User: The target is a MoaD/ThiS family protein from Dehalococcoidia, and the binder is a 71-residue minibinder.

Target: MKAVNNSISGVEEAVAKYTVEMFGLTSVVSGKRKAEMELGENVKLTDIVHGLKKVAPSLAGEVIHRDTDYLMEGFAFNINGRFYSDDRNLVLKESDRIILLAMATIG

Starting binder: SKEEDANFLRTLAQNMNELMRYFEDEELEEANREARAFINNPGASEAEFLRIFDRIEDVFDKLLDELRRRQ

Predicted starting complex, target first:
């Protein structure tokens, strides 16, 4: 283990910062354009939802189901600006752009 | 792919339409027009997509700050 790793005492596995970007309604509800969280390895979308309840609690009951790790109907994750996913087990990388959007705001 | 980029920008344009109910902002309107132009241009490039996305990000950051300031 390198000396740099020793200055981060107690981290046995990679801990990485994940950022959820929010646009429109989701950013209004959360009061944030970005929500940051630190997560370990094998990060999945369900882990992102868990983290969002902690770092952006106003989303619970409005965007995220209060009692589950599911988005409420009308909301979706977009990954890297490329595709939408509702697969709770989708594995993510630190480099992924995770974007939480309201799909039902079409007017 | 262009289809995926267009779908994403279509969703962002819809979100921008909602914001235009609260803000009269020329940069927001321009970003919306660029997104719609990309969607309707079969020859649009990934570089154009990334530029438009970057503009949308800047506009949303500005407007959210404005909204927080108004409380």
């Amino acid at each position: 283990m390198k000396a740099v790793n020793n200055s981060i005492s107690g981290v046995e596995e990679a801990v990485a910062k994940y950022t959820v970007e929010m646009f429109g309604l989701t950013s209004v509800v959360s009061g944030k354009r970005k929500a940051e969280m630190e997560l370990g390895e094998n990060v999945k979308l369900t882990d992102i939802v868990h983290g969002l309840k902690k770092v952006a609690p106003s989303l619970a009951g409005e965007v995220i189901h209060r009692d589950t790790d599911y988005l409420m109907e009308g909301f979706a994750f977009n990954i890297n600006g490329r595709f939408y996913s509702d697969d709770r087990n989708l594995v993510l990388k630190e480099s992924d752009r995770i974007i939480l959007l309201a799909m039902a705001t079409i007017g | 792919s262009k289809e995926e980029d267009a779908n994403f920008l279509r969703t962002l344009a819809q979100n921008m339409n909602e914001l235009m109910r609260y803000f009269e902002d020329e940069e927001l309107e321009e970003a919306n027009r660029e997104a719609r132009a990309f969607i309707n241009n079969p020859g649009a490039s990934e570089a154009e997509f990334l530029r438009i996305f970057d503009r949308i990000e800047d506009v949303f950051d500005k407007l959210l700050d404005e909204l927080r300031r108004r409380q």

Where do they meet?

Expert: Binder helices 1 and 3 cover a hydrophobic patch formed by target Phe23, Ile99 and Leu101, bordered by target Arg33, Arg82 and Arg97. All structures and binding changes here are computed predictions, not laboratory measurements.

User: What happens with Phe53→Gln in the binder?

Expert: Phe53, on helix 3, rests against target Phe23 and Arg97. The mutant is predicted to bind more weakly than the starting design, which remains the current lead. It has no reliable placement on the target, but a polar amide is probably a poor substitute for a ring beside this hydrophobic patch.

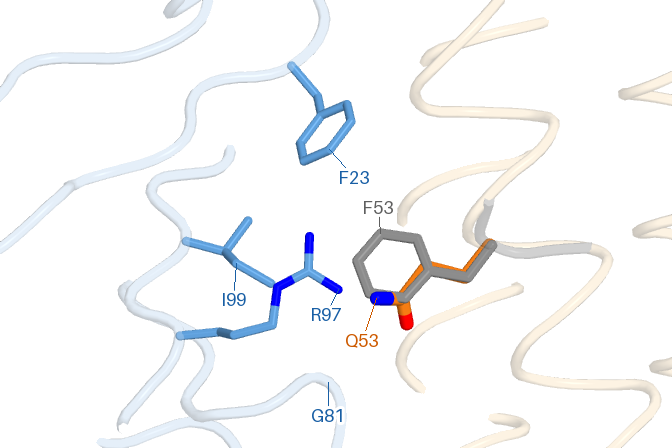
Phe53→Gln is overlaid on the earlier pose near target Phe23, Arg97 and Ile99, with the old side chain gray, the new one orange and target residues blue. Here and below, any dashes link polar atoms that lie close in one sampled model; a bond that most other predictions lack is treated as absent in the text.

User: What about Glu4→Leu with Asn15→His?

Expert: Both sit on helix 1. Glu4 touches target Arg82, while Asn15 touches target Gly24 and hydrogen-bonds to the backbone of target Ala102. Predicted binding is weaker, and the pose is uncertain. Histidine may be unable to reproduce that hydrogen bond, although either replacement could be responsible.

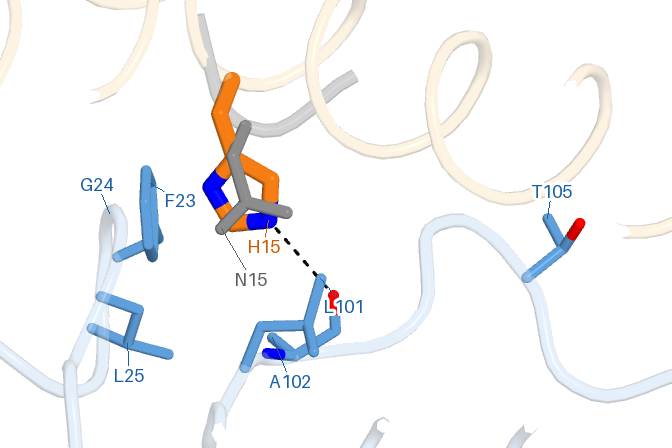
Asn15→His is shown with target Phe23, Gly24 and Ala102.

User: And Phe53→Ile with Glu57→Phe?

Expert: Phe53 contacts target Phe23 and Arg97. One turn along, Glu57 touches target Phe23 and forms salt bridges with target Arg33 and Arg97, despite lying near the like-charged target Glu21. This mutant is predicted to bind more weakly. No dependable pose emerges, but losing the salt bridges plausibly outweighs any relief from repulsion.

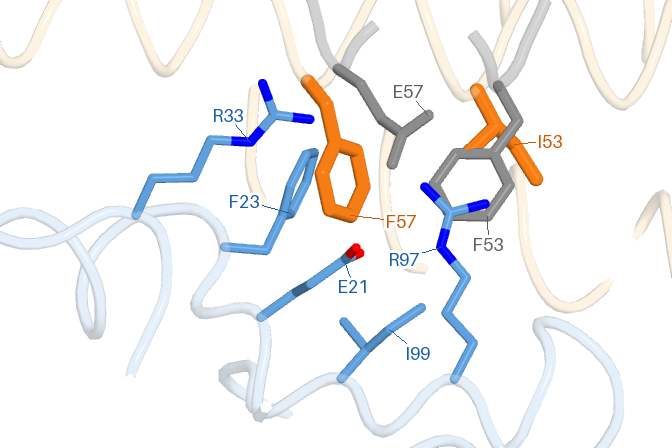
Phe53→Ile and Glu57→Phe appear beside target Phe23, Arg33 and Arg97.

User: How do Phe8→Tyr and Phe60→Tyr fare?

Expert: Phe8, on helix 1, sits among target Asn78, Gly81, Ile99 and Leu101, and Phe60, on helix 3, leans on target Phe23. Predicted binding is weaker, with no clear arrangement of the complex. Each ring gains a hydroxyl, which may be costly to bury without room or a hydrogen-bond partner.

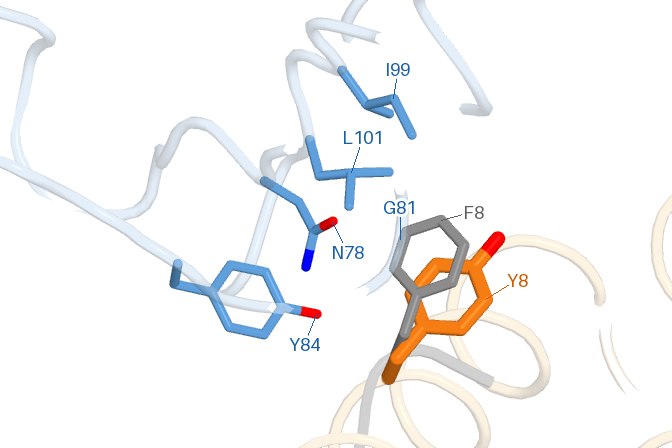
Phe8→Tyr is overlaid on the earlier pose among target Asn78, Gly81, Ile99 and Leu101.

User: What if Phe8→Tyr comes with Arg68→Asp?

Expert: Phe8 occupies that same spot by target Ile99 and Leu101, while Arg68, late in helix 3, hydrogen-bonds to the backbone of target Gly31. The pair is predicted to bind more weakly and cannot be placed reliably. Aspartate cannot donate arginine's hydrogen bond, and tyrosine may again fit poorly.

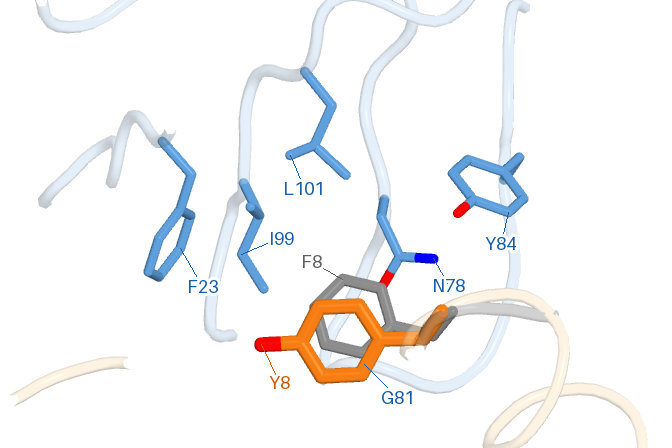
Phe8→Tyr is laid onto the earlier pose near target Phe23, Asn78 and Tyr84.

User: What do Ile56→Tyr and Glu57→Tyr do?

Expert: On helix 3, Ile56 only grazes target Phe23, whereas Glu57 pairs with target Arg33 and Arg97. Predicted binding is weaker, so the starting design stays the current lead. The new contacts are unresolved, but the rings remove a useful charge and may crowd the surface.

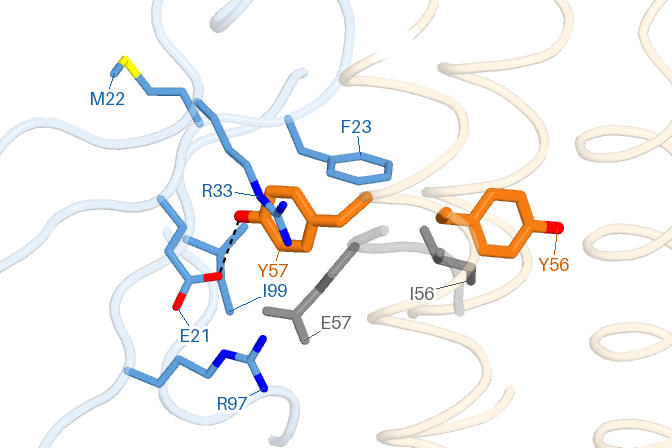
Ile56→Tyr and Glu57→Tyr are shown with target Phe23, Arg33 and Arg97.

User: What about Asp5→Tyr with Phe8→Leu?

Expert: Asp5, on helix 1, forms a salt bridge with target Arg82, and Phe8 touches target Asn78, Gly81, Ile99 and Leu101. This mutant is predicted to bind much more tightly and becomes the current lead.

Tyr5 lies against target Gly81 and Arg82, hydrogen-bonding to the latter, and Leu8 touches target Asn78. Elsewhere, binder Ile56 and Glu57 settle against target Phe23 and Arg33 respectively, while binder Asn15 loses its hydrogen bond. Tyrosine's broad face and leucine's smaller size may let the helices seat better, but their contributions cannot be separated.

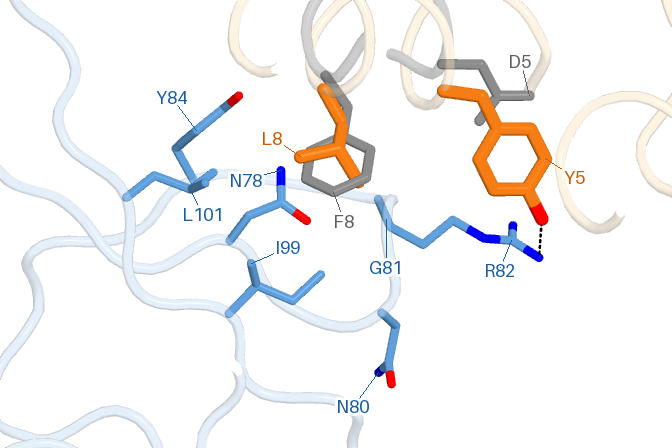
Asp5→Tyr and Phe8→Leu appear with target Asn78, Gly81 and Arg82.

User: And Gln14→Phe?

Expert: Gln14, on helix 1, has no lasting contact with the target. Predicted binding is stronger, and the replacement joins the current lead. Phe14 rests on target Met103 and Ala104, and binder Asn15 regains its hydrogen bond to target Ala102. Covering these nonpolar loop residues probably helps.

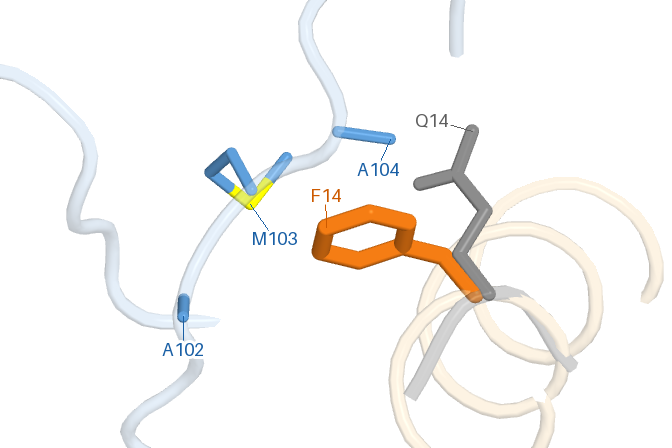
Gln14→Phe is shown beside target Ala102, Met103 and Ala104.

User: How about Phe53→Leu with Glu57→Lys?

Expert: Phe53 now touches target Phe23, Arg97 and Ile99, and Glu57 still bridges target Arg33 and Arg97. The mutant is predicted to bind much more weakly, without a trustworthy pose. Lysine between two arginines likely turns attraction into repulsion, and losing the ring may add to the cost.

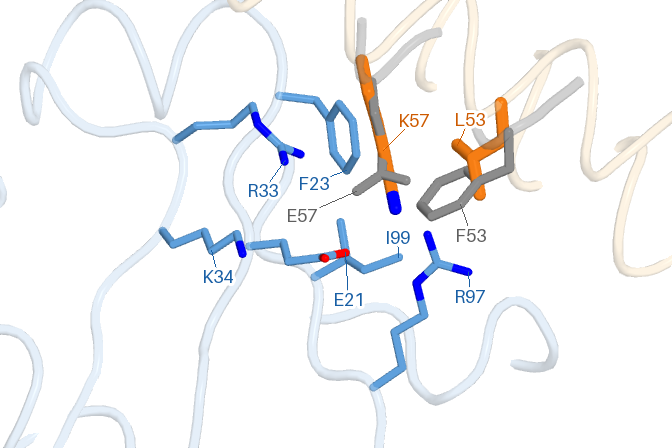
Phe53→Leu and Glu57→Lys are drawn with target Phe23, Arg33 and Arg97.

User: What happens with Glu4→Thr and Glu57→Arg?

Expert: In the current lead both glutamates form salt bridges, Glu4 with target Arg82 and Glu57 with target Arg33 and Arg97. Predicted binding is much weaker, and the binder's placement is uncertain. Charge reversal at position 57 is again a likely cause, though it is not isolated.

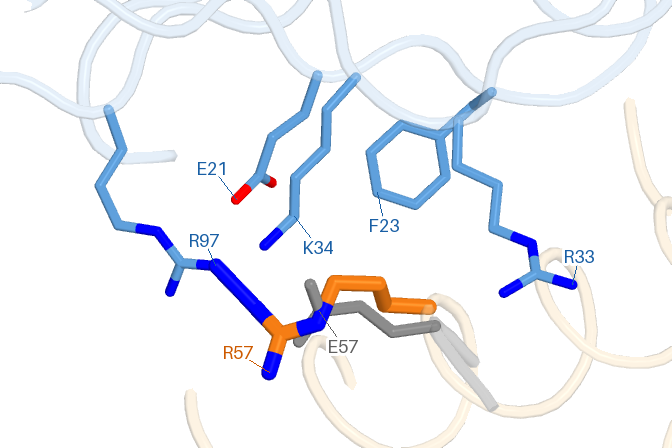
Glu57→Arg appears among target Glu21, Arg33 and Arg97.

User: And Glu57→Phe alone?

Expert: Besides making its salt bridges, Glu57 lies against target Phe23 and Arg33. This mutant is predicted to bind much more weakly. It yields no convincing pose, but the single replacement suggests that hydrophobic bulk cannot stand in for the carboxylate between those arginines.

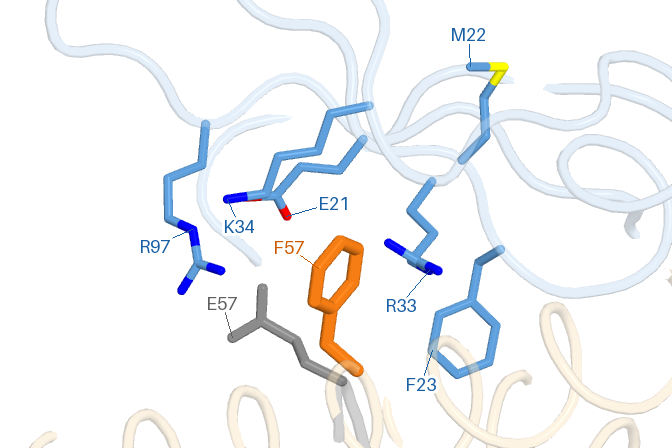
Glu57→Phe is shown with target Phe23, Arg33 and Arg97.

User: What does Leu8→Arg do?

Expert: Leu8 sits against target Asn78. Predicted binding is much weaker, and the new contacts cannot be assigned. A long, charged side chain is probably hard to accommodate so near the target's nonpolar Ile99 and Leu101.

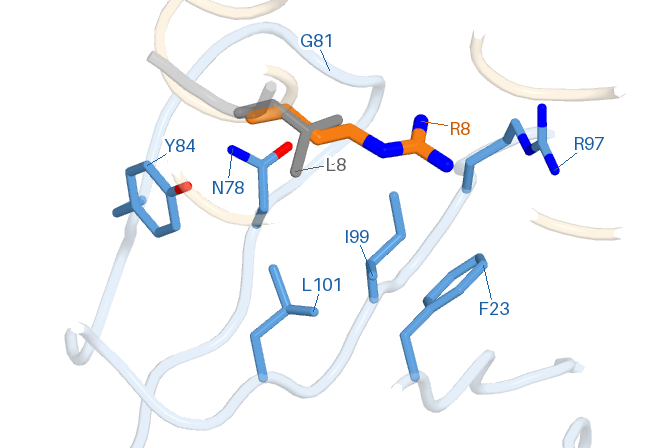
Leu8→Arg is overlaid on the earlier pose near target Asn78, Ile99 and Leu101.

User: What about Glu4→Gly with Phe14→Gly?

Expert: Glu4 touches and pairs with target Arg82, and Phe14 covers target Met103 and Ala104. The mutant is predicted to bind more tightly, so both glycines enter the current lead.

Gly4 only brushes target Gly81 and Arg82, as Gly14 does target Ala104, Thr105 and Ile106. Binder Tyr5 gains a backbone-to-backbone hydrogen bond with target Gly81, while binder Asn15 loses contact with target Gly24. Glycine usually destabilizes helices, but trimming side chains may let this one approach more closely. Since Phe14 improves on glutamine, Gly4 could also be masking a loss at position 14.

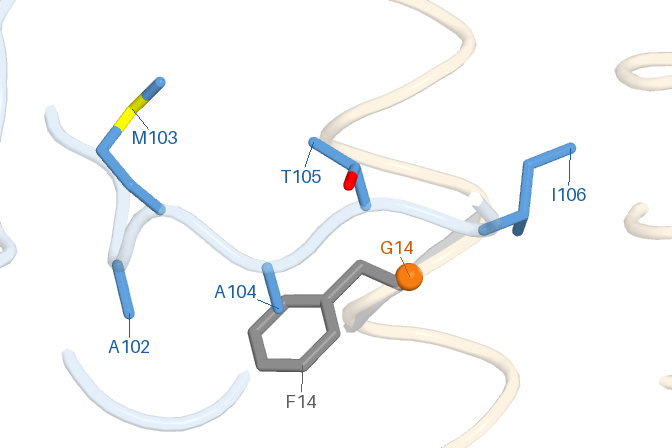
Phe14→Gly appears beside target Met103, Ala104, Thr105 and Ile106.

User: How does Leu8→Tyr fare?

Expert: Leu8 still contacts target Asn78. Predicted binding is much weaker, with no well-defined pose. Taken with the other residues tried here, this suggests a space that suits a modest nonpolar side chain better than a larger or more polar one.

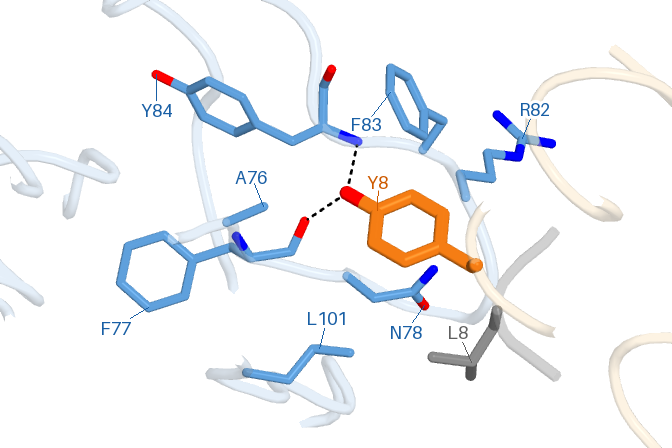
Leu8→Tyr is shown with target Asn78, Tyr84 and Leu101.

User: And Gly4→Asp with Leu12→Met?

Expert: Gly4 skims target Gly81 and Arg82, and Leu12, on helix 1, rests on target Phe23. The pair is predicted to bind much more weakly. Asp4 touches target Arg82 and Met12 keeps the Phe23 contact, but binder Tyr5 loses its backbone hydrogen bond. A side chain at position 4 may hold the helix away, or methionine may fit less well.

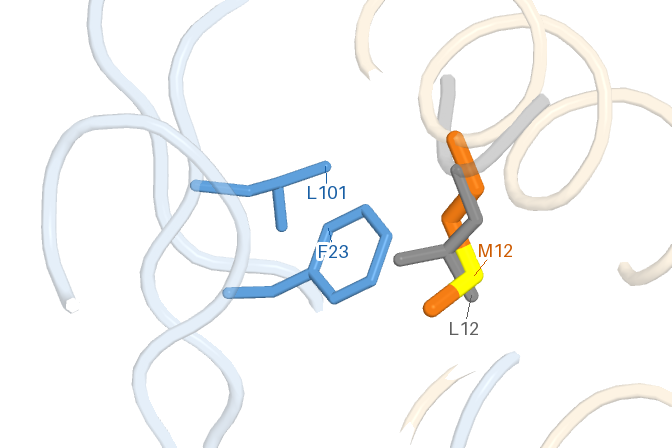
Leu12→Met is drawn beside target Phe23 and Leu101.

User: What about Leu19→Tyr with Asn41→Asp?

Expert: Neither Leu19, on helix 1, nor Asn41, in a loop, touches the target consistently. Predicted binding is stronger, and both replacements are carried into the current lead. Tyr19 reaches target Gly24, while Asp41 makes no steady contact. A ring lying over the glycine's exposed backbone is a plausible reason, though an indirect effect of Asp41 remains possible.

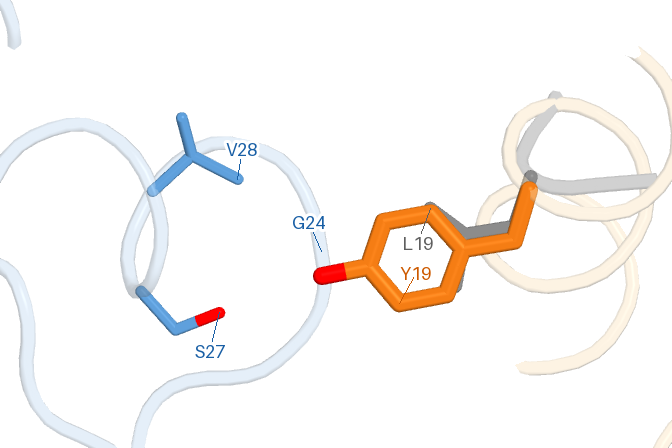
Leu19→Tyr appears with target Gly24, Ser27 and Val28.

User: What happens with Leu12→Met and Asn15→Gln?

Expert: Leu12 contacts target Phe23, and Asn15 hydrogen-bonds to the backbone of target Ala102. This mutant is predicted to bind much more weakly. Both interactions persist, and Gln15 also touches Phe23. Binder Leu8 and Phe49 gain contacts with target Leu101 and Gly81, and binder Asp54 pairs with target Arg97. However, binder Phe53 leaves target Phe23 and binder Leu64 leaves target Ser27, so the longer side chains may shift the helices unfavorably.

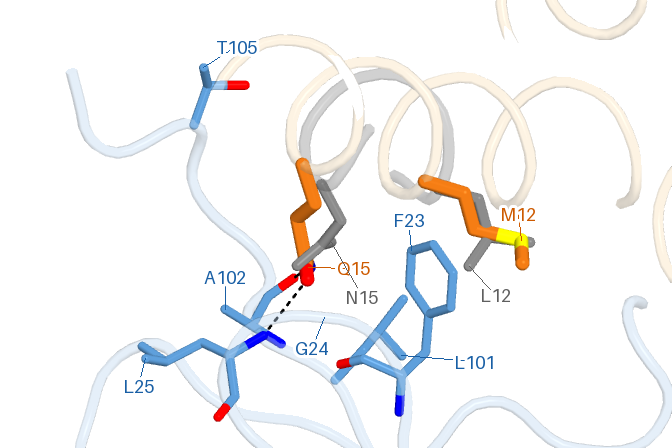
Leu12→Met and Asn15→Gln are shown with target Phe23, Leu101 and Ala102.

User: And Leu12→Met with Phe53→Ile?

Expert: Both original residues touch target Phe23, and Phe53 also meets target Arg97 and Ile99. Predicted binding is much weaker, so the current lead stands. Met12 stays on Phe23, joined by binder Asn15, but Ile53 only grazes Arg97. Binder Glu57 loses its packing against target Phe23 and Arg33, and binder Leu64 parts from target Ser27. Isoleucine probably underfills the site, although Met12, present in several mutants predicted to be weaker, may contribute.

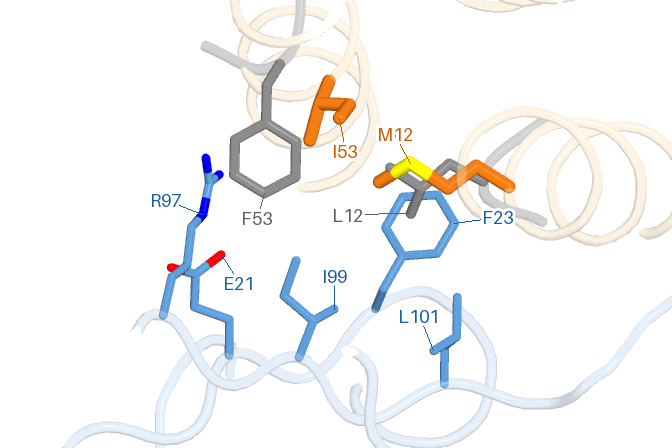
Leu12→Met and Phe53→Ile appear with target Phe23, Arg97 and Ile99.

User: Which design comes out best?

Expert: It carries Glu4→Gly, Asp5→Tyr, Phe8→Leu, Gln14→Gly, Leu19→Tyr and Asn41→Asp. It is predicted to bind much more tightly than the starting design, with a confidently modelled interface.

Final binder: SKEGYANLLRTLAGNMNEYMRYFEDEELEEANREARAFINDPGASEAEFLRIFDRIEDVFDKLLDELRRRQ

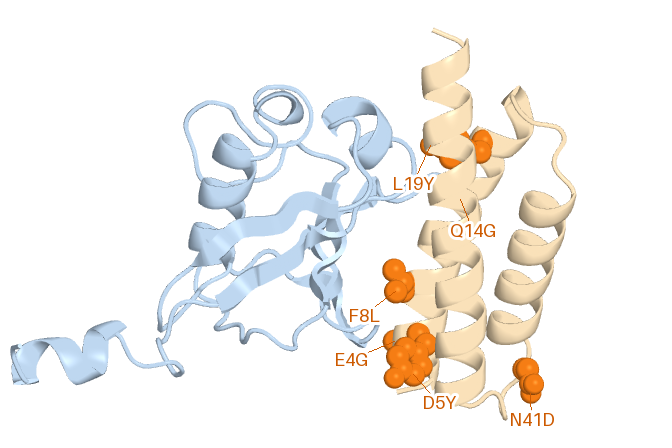
The whole final complex shows the target in pale blue and the binder in pale orange, with side chains that differ from the start as orange spheres.

User: What does this target want from a binder?

Expert: The predictions favor a nonpolar cluster around target Phe23, made by binder Leu12, Phe53, Ile56 and Phe60. Beside it they favor negative charge, with binder Glu57 bridging target Arg33 and Arg97 and binder Asp61 also pairing with Arg33. Binder Leu64 and Leu67 cover target Val28, and binder Arg68 donates a hydrogen bond to target Gly31.

On helix 1, they favor Tyr5 against target Gly81, a compact Leu8, Thr11 and Asn15 for hydrogen bonds to target Tyr84 and Ala102, and Tyr19 over target Gly24. Glycines at positions 4 and 14 do well together, though they and the two tyrosines are supported only by paired replacements.

The clearest things to avoid are removing the negative charge at binder position 57 and putting tyrosine or arginine at position 8. Replacing Phe53 or Asn15, or introducing Met12, also looks unfavorable, but among these only Phe53→Gln is assessed alone.